# Editing a minibinder against a Ruminococcus Mor-domain protein

The target is a Mor transcription activator domain-containing protein from Ruminococcus, and the sequence used may be just one domain of it. All structures and binding outcomes here are computed predictions, with no measurements behind them.

Target sequence: MTEQDKKYIEALEENAKILFADSDFYDVIETIGAEYAYKLAKCFSGGYIYIPKLETIQRAQRDKDIFYEVQQGRSYKNIAKKYGLSTRSVQGIVKKTLENLADRRKTEV

Starting 75-residue design: NFPSSFSSEGLRAFRRLAKRAIDLIIRLMGDGGDEVPKSKIRSIISELEDFKRKTSDPFQIAGFEILISMLKRKL

Predicted starting complex, target first:
């Protein structure tokens, strides 16, 4: 973080209400603070981003947790009960995760 | 020095073995998994370990270590 960035962050913090009172960006500043709001603006400058539904993020975490428990040798039937899923759904999650681990697309970039 | 780990043929061999190991793991998790002979599980593990010894690609090594670990839990 540069000294110039620190000055801009301080100015944003002091002037956020004046600059952005009627903007969703003011709500972003109030939610995550001026420093991280500045980083968003620097990264996406004048752009548009879609914020996914929280349920989408929670499912991604659930799938990682399920795979970890399978790797530890826990019964997939008990895992299914714990997460309120069918055993077929747990198997599908495991298969997809293993296929992604074997997928070479990330190493090709 | 084993060029197949970096060739198109080496990559295809890696993918075919990975697919066979994944399909076996999924079968072991499903109905009828108890019917899979342990000798078949040991055979796939041996193939994975042989391939792992021949490659210097860290991605292939790490991926096969995961598959081997999961298969060993079914022995």
């Amino acid at each position: 973080m540069t000294e110039q960035d620190k000055k801009y962050i301080e100015a944003l913090e002091e002037n956020a209400k004046i600059l952005f009172a009627d903007s969703d960006f003011y709500d972003v500043i109030e939610t995550i603070g001026a420093e991280y709001a500045y980083k968003l603006a620097k990264c996406f400058s004048g752009g548009y981003i879609y914020i996914p539904k929280l349920e989408t993020i929670q499912r991604a975490q659930r799938d990682k947790d399920i795979f970890y428990e399978v790797q530890q040798g826990r019964s997939y039937k008990n895992i299914a009960k714990k997460y309120g899923l069918s055993t077929r759904s747990v198997q599908g999650i495991v298969k997809k995760t293993l296929e992604n681990l074997a997928d070479r697309r990330k190493t090709e970039v | 020095n084993f060029p197949s780990s970096f060739s198109s043929e080496g990559l295809r061999a890696f993918r075919r073995l990975a697919k066979r190991a994944i399909d076996l793991i999924i079968r072991l998790m499903g109905d009828g998994g108890d019917e899979v002979p342990k000798s078949k599980i040991r055979s796939i593990i041996s193939e994975l370990e042989d391939f792992k010894r021949k490659t210097s690609d860290p991605f292939q090594i790490a991926g096969f270590e995961i598959l081997i670990s999961m298969l060993k839990r079914k022995l």

The binder meets the target with its first and third helices. From helix 1, Ile22, Ile25 and Ile26 lie along the target helix bearing Lys95, Leu98 and Glu99, while Met29 reaches target Tyr76, Gln91 and Val94. From helix 3, Phe59 rests on target Arg104, Met70 on Phe67 and Leu98, and Arg73 on the Gln71 to Gly73 stretch.

Each variant is built on and compared with the reference, the best design so far. Edited residues always belong to the binder.

## Leu67Tyr

Leu67, on helix 3, only grazes target Leu98. With tyrosine there, the variant underperforms in silico and is dropped. It has no reliable pose to inspect, but a rigid, hydroxyl-bearing ring may fit poorly beside this nonpolar patch.

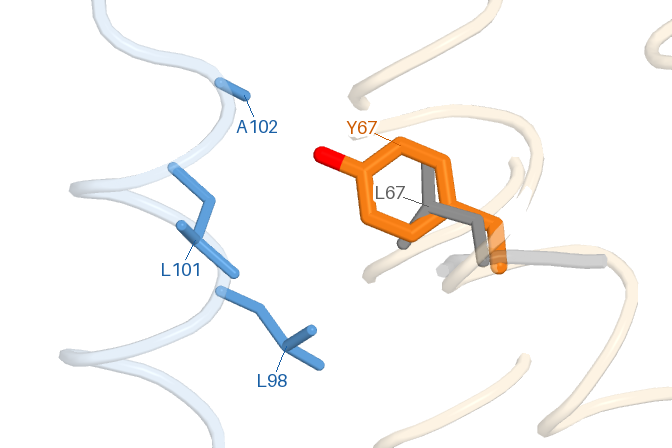
Leu67Tyr laid onto the earlier design's pose near target Leu98, Leu101 and Ala102, with the old side chain gray, the new one orange and target residues blue. Here and below, any dashes link polar atoms that lie close in one sampled model; only those that persist from model to model count as bonds in the text.

## Met29Arg and Phe59Leu

Met29 nestles against target Tyr76, Gln91 and Val94, and its backbone hydrogen-bonds to the first two. Phe59 leans on target Arg104. Predicted affinity is lower for the pair, so the reference stands. The model cannot place this variant confidently. A charge in a partly nonpolar site or the loss of a flat ring against arginine could each be responsible.

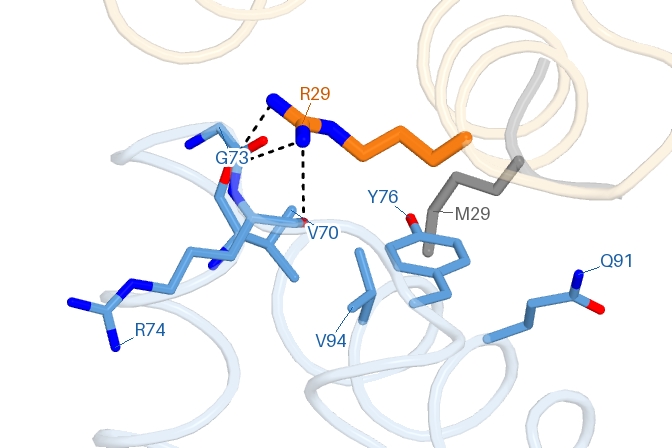
Met29Arg with target Val70, Tyr76, Gln91 and Val94.

## Ile66Thr and Arg73Leu

On helix 3, Ile66 lightly brushes target Phe67, Gln71, Leu98 and Leu101. Arg73 hydrogen-bonds to the backbone of target Gln71 and lies over Gln72 and Gly73.

The variant outperforms in silico and becomes the reference. The pose shifts, with Thr66 settling against target Phe67 and Leu101, and Leu73 keeping only the Gly73 contact. Smaller side chains may let the helix seat better despite the lost hydrogen bond, though neither edit can be credited alone.

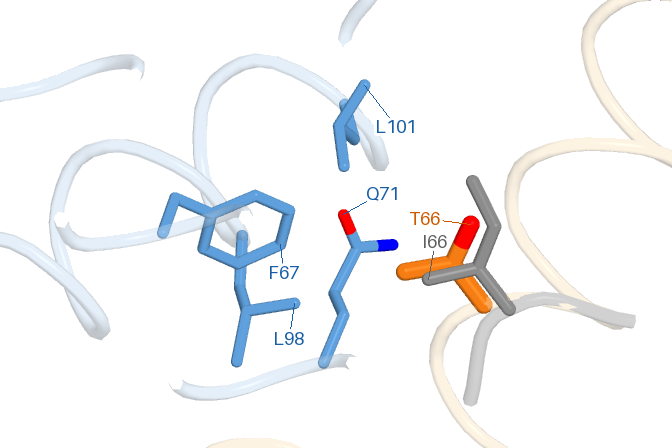
Ile66Thr with target Phe67, Gln71, Leu98 and Leu101.

## Leu73Tyr

Leu73 now covers Gly73, in a target loop. The tyrosine variant is predicted to bind far more weakly and is discarded. No dependable pose emerges. Glycine exposes the loop's backbone, and a large ring plausibly cannot lie against it as leucine does.

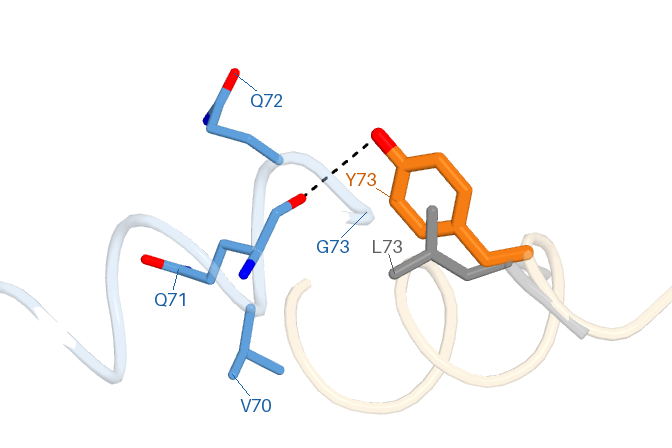
Leu73Tyr beside target Val70, Gln71, Gln72 and Gly73.

## Met29Ile and Asp31Gly

Met29 sits against target Tyr76, Gln91 and Val94, while Asp31, in the following binder loop, just reaches Tyr76. Predicted affinity falls sharply, and neither edit is kept. The pose is uncertain. Isoleucine is shorter than methionine and branches near the backbone, which may spoil the fit, but glycine could also loosen the loop.

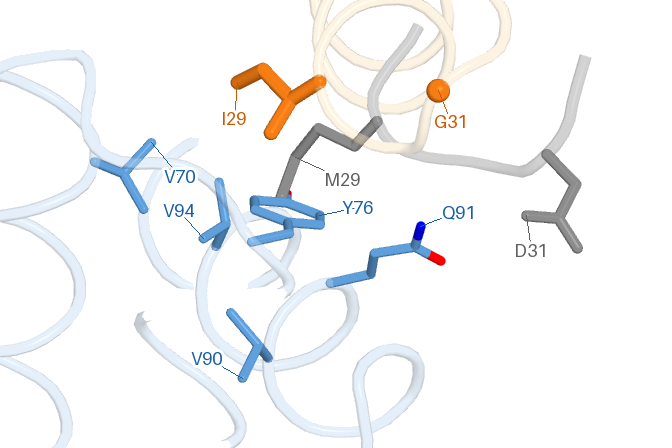
Met29Ile and Asp31Gly near target Tyr76, Gln91 and Val94.

## Met29Tyr and Gly30Tyr

These edits replace Met29, in the same site, and its loop neighbor Gly30, which skims target Tyr76 and Gln91. The variant underperforms badly in silico, leaving the reference unchanged. With no trustworthy pose, the explanation is tentative: adjacent rings may crowd the site, or the turn out of helix 1 may need glycine's flexibility.

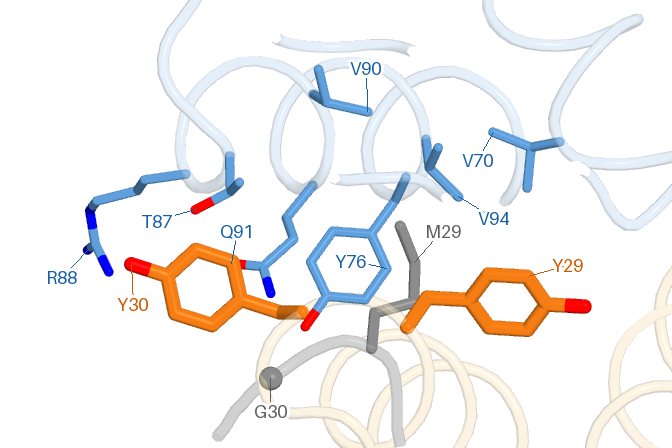
Met29Tyr and Gly30Tyr laid onto the earlier design's pose near target Tyr76, Gln91 and Val94.

## Phe14Tyr

Phe14, on helix 1, makes glancing contact with target Ala102. Adding a hydroxyl raises predicted affinity, and Tyr14 is carried forward. It hydrogen-bonds to the backbone of target Ala102. Carbonyls near the end of a helix often lack partners, so the hydroxyl probably satisfies one while the ring is preserved.

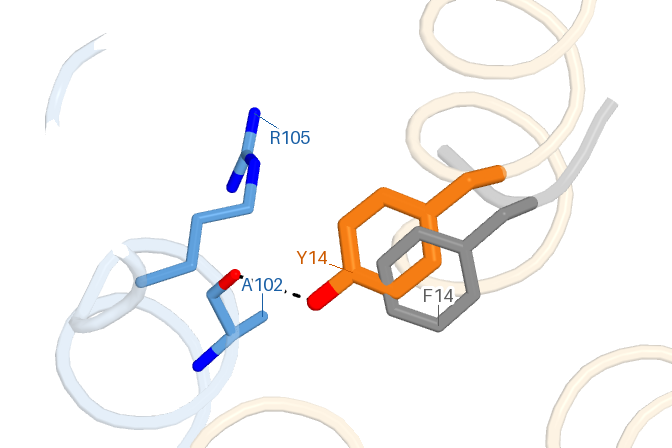
Phe14Tyr with target Ala102 and Arg105.

## Gln60Met

Gln60, on helix 3, has no lasting contact with the target. The methionine variant is predicted to bind more weakly and is set aside. Met60 does reach target Arg105, but binder Met29 loses its backbone hydrogen bond to target Tyr76. The new peripheral contact may not repay that distant loss.

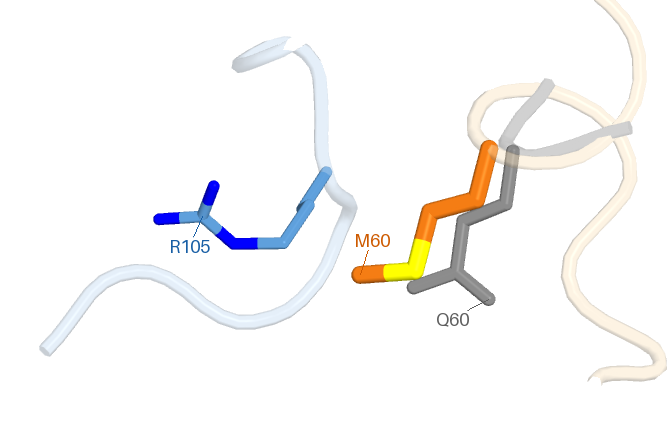
Gln60Met beside target Arg105.

## Leu73Ile

This edit swaps Leu73, resting on target Gly73, for its isomer. Predicted affinity is lower, so leucine stays. Ile73 touches target Gln71 as well as Gly73, and binder Ile26 picks up target Gln91, but the Met29 backbone bond to target Tyr76 disappears. Branching closer to the backbone may nudge the binder into a less favorable seat.

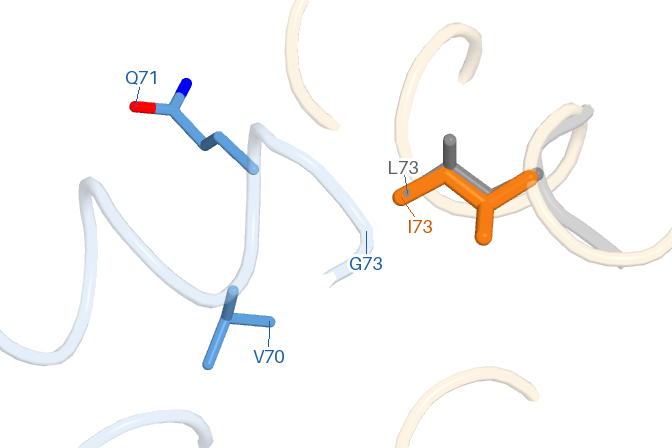
Leu73Ile with target Val70, Gln71 and Gly73.

## Gly63Ala

Gly63 lies within helix 3 and makes no steady target contact. With alanine, the design outperforms in silico and takes over as the reference. The methyl group lightly touches target Leu101 and Ala102, while binder Thr66 loses target Phe67. Alanine favors helices more than glycine does, so the gain may reflect a steadier helix as well as a filled gap.

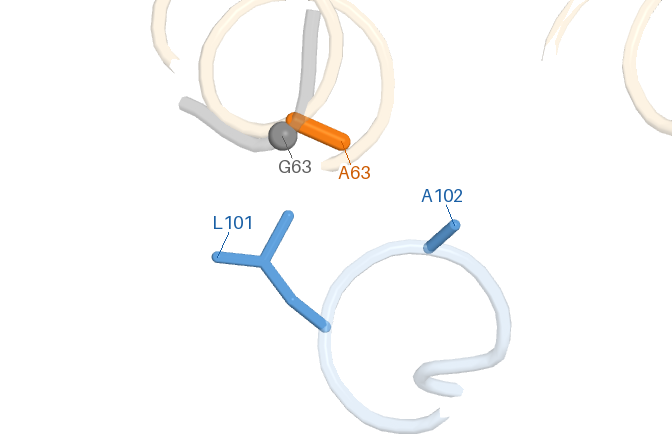
Gly63Ala facing target Leu101 and Ala102.

## Ala62His

Neighboring Ala62 also has no consistent contact with the target. Predicted affinity is essentially unchanged with histidine, and alanine is retained. His62 finds no partner either, although binder Ala63 sits more firmly on target Leu101. The position probably lies outside the binding face.

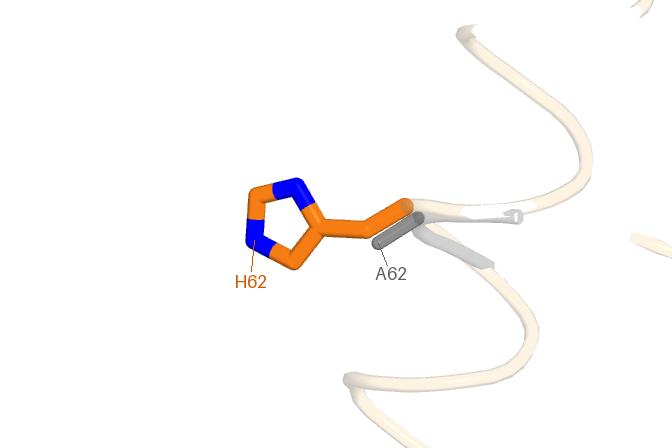
Ala62His, with no target residue close enough to be drawn.

## Ala18Glu and Met29Phe

Ala18, on helix 1, grazes target Ala102, and Met29 still lies against target Tyr76, Gln91 and Val94. This pair is predicted to bind much more weakly and is not adopted.

In a shifted pose, Glu18 still only grazes target Ala102, while Phe29 keeps Tyr76 but trades Gln91 and Val94 for Val70. Binder Ala63 presses closer to target Leu101 and Ala102, yet Met70 leaves target Leu98 and Leu73 leaves target Gly73. The ring may lever the binder out of place, although the new charge could contribute.

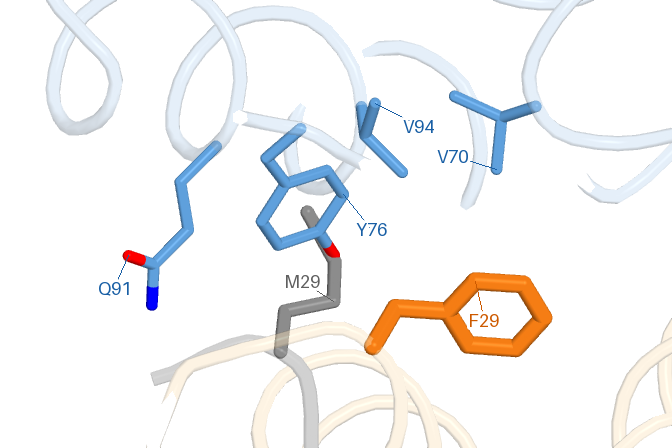
Met29Phe with target Val70, Tyr76, Gln91 and Val94.

## Ala63Lys and Leu73Trp

Ala63 brushes target Leu101 and Ala102, and Leu73 covers target Gly73. Together the edits give far lower predicted affinity, and the reference holds.

Lys63 hydrogen-bonds to the backbone of target Leu98 and Glu99 and forms a salt bridge with Asp103, while Trp73 bonds to the backbone of target Gln71. However, the pose moves, breaking binder Tyr14's bond to target Ala102 and Met29's packing on target Gln91. The larger side chains seem to gain polar contacts at the expense of overall fit.

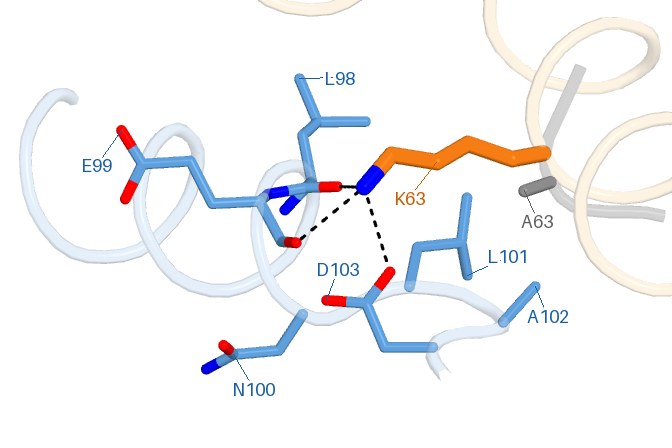
Ala63Lys near target Leu98, Glu99 and Asp103.

## Tyr14Leu and Leu73Gln

Tyr14 both rests on and hydrogen-bonds to target Ala102, while Leu73 sits on target Gly73. The variant underperforms in silico, and both edits are dropped. Leu14 makes no stable contact, and Gln73 exchanges the Gly73 packing for a hydrogen bond to the backbone of target Gln71. Either loss could explain the result.

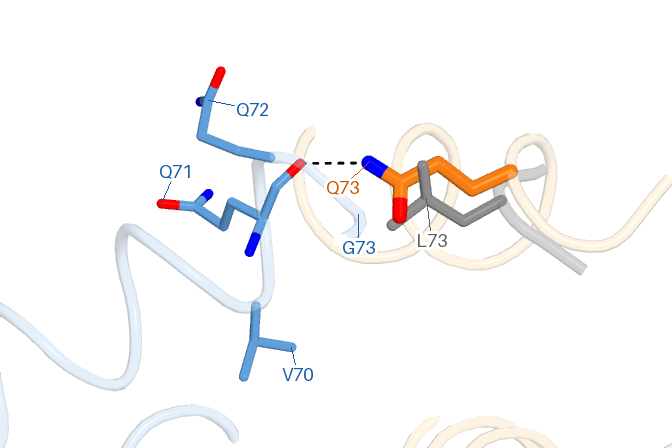
Leu73Gln beside target Val70, Gln71, Gln72 and Gly73.

## Met70Leu

Met70, on helix 3, contacts target Phe67 and Leu98. Leucine performs about the same in silico, so methionine remains. Leu70 keeps both partners and adds target Val70 and Gln71, while binder Met29 loses target Gln91. This nonpolar site appears to accept either side chain.

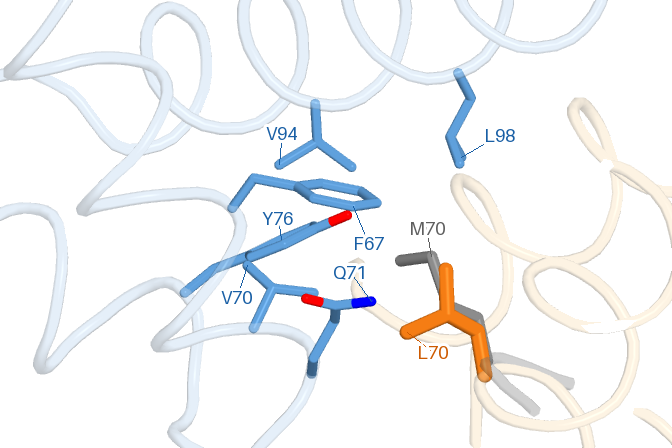
Met70Leu among target Phe67, Val70, Gln71 and Leu98.

## Leu67Met and Lys74His

Leu67 only skims target Leu98, and Lys74, near the end of helix 3, has no regular partner on the target. The variant is predicted to bind more tightly and becomes the reference.

His74 lies against target Tyr76 and hydrogen-bonds to it, while Met67 lightly touches target Leu98 and Ala102. Binder Ala63, Thr66 and Met70 gain packing on target Leu101, Phe67 and Gln71, respectively. Histidine's polar ring may suit the tyrosine, and flexible methionine may let the helix settle, but their contributions cannot be separated.

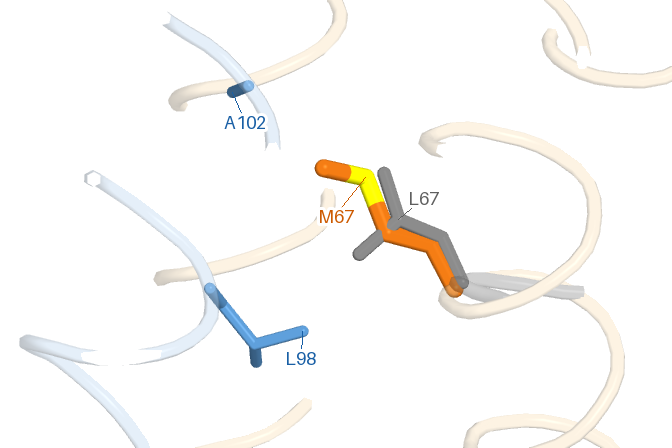
Leu67Met with target Leu98 and Ala102.

## The resulting design

The best design carries Phe14Tyr, Gly63Ala, Ile66Thr, Leu67Met, Arg73Leu and Lys74His. It far outperforms the start in silico, and its interface is modelled with confidence.

Final sequence: NFPSSFSSEGLRAYRRLAKRAIDLIIRLMGDGGDEVPKSKIRSIISELEDFKRKTSDPFQIAAFETMISMLKLHL

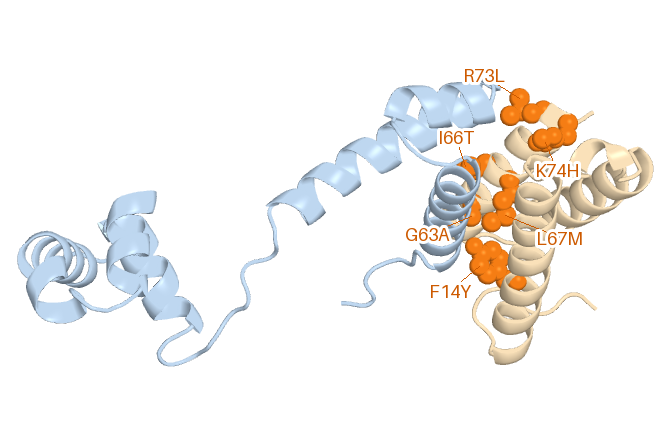
The whole final complex, with the target pale blue, the binder pale orange and side chains that differ from the start as orange spheres.

## What this target wants from a binder

The predictions favor a nonpolar core around target Leu98, supplied by binder Ile22, Ile25 and methionine or leucine at 70, with Ile26 beside it on target Val94 and Lys95. The isoleucines were never varied, so their role is inferred from contacts. Small residues, Ala63 and Thr66, suit the surface at target Leu101 and Phe67. At binder position 67, flexible methionine is accommodated and tyrosine is disfavored.

Around that core, the predictions favor rings: binder Tyr14 bonding to the backbone of target Ala102, His74 against target Tyr76, and Phe59 on target Arg104 to Lys106. Only Tyr14's benefit is isolated by a single edit.

Binder Met29 is best left against target Tyr76, Gln91 and Val94. Every variant replacing it underperforms in silico, although each carries a second edit. At binder position 73, leucine is preferred over target Gly73, and even isoleucine lowers predicted affinity. The things to avoid are large rings at 29 and 73, probably a long charged side chain at 63, and new contacts that come at the cost of the existing fit.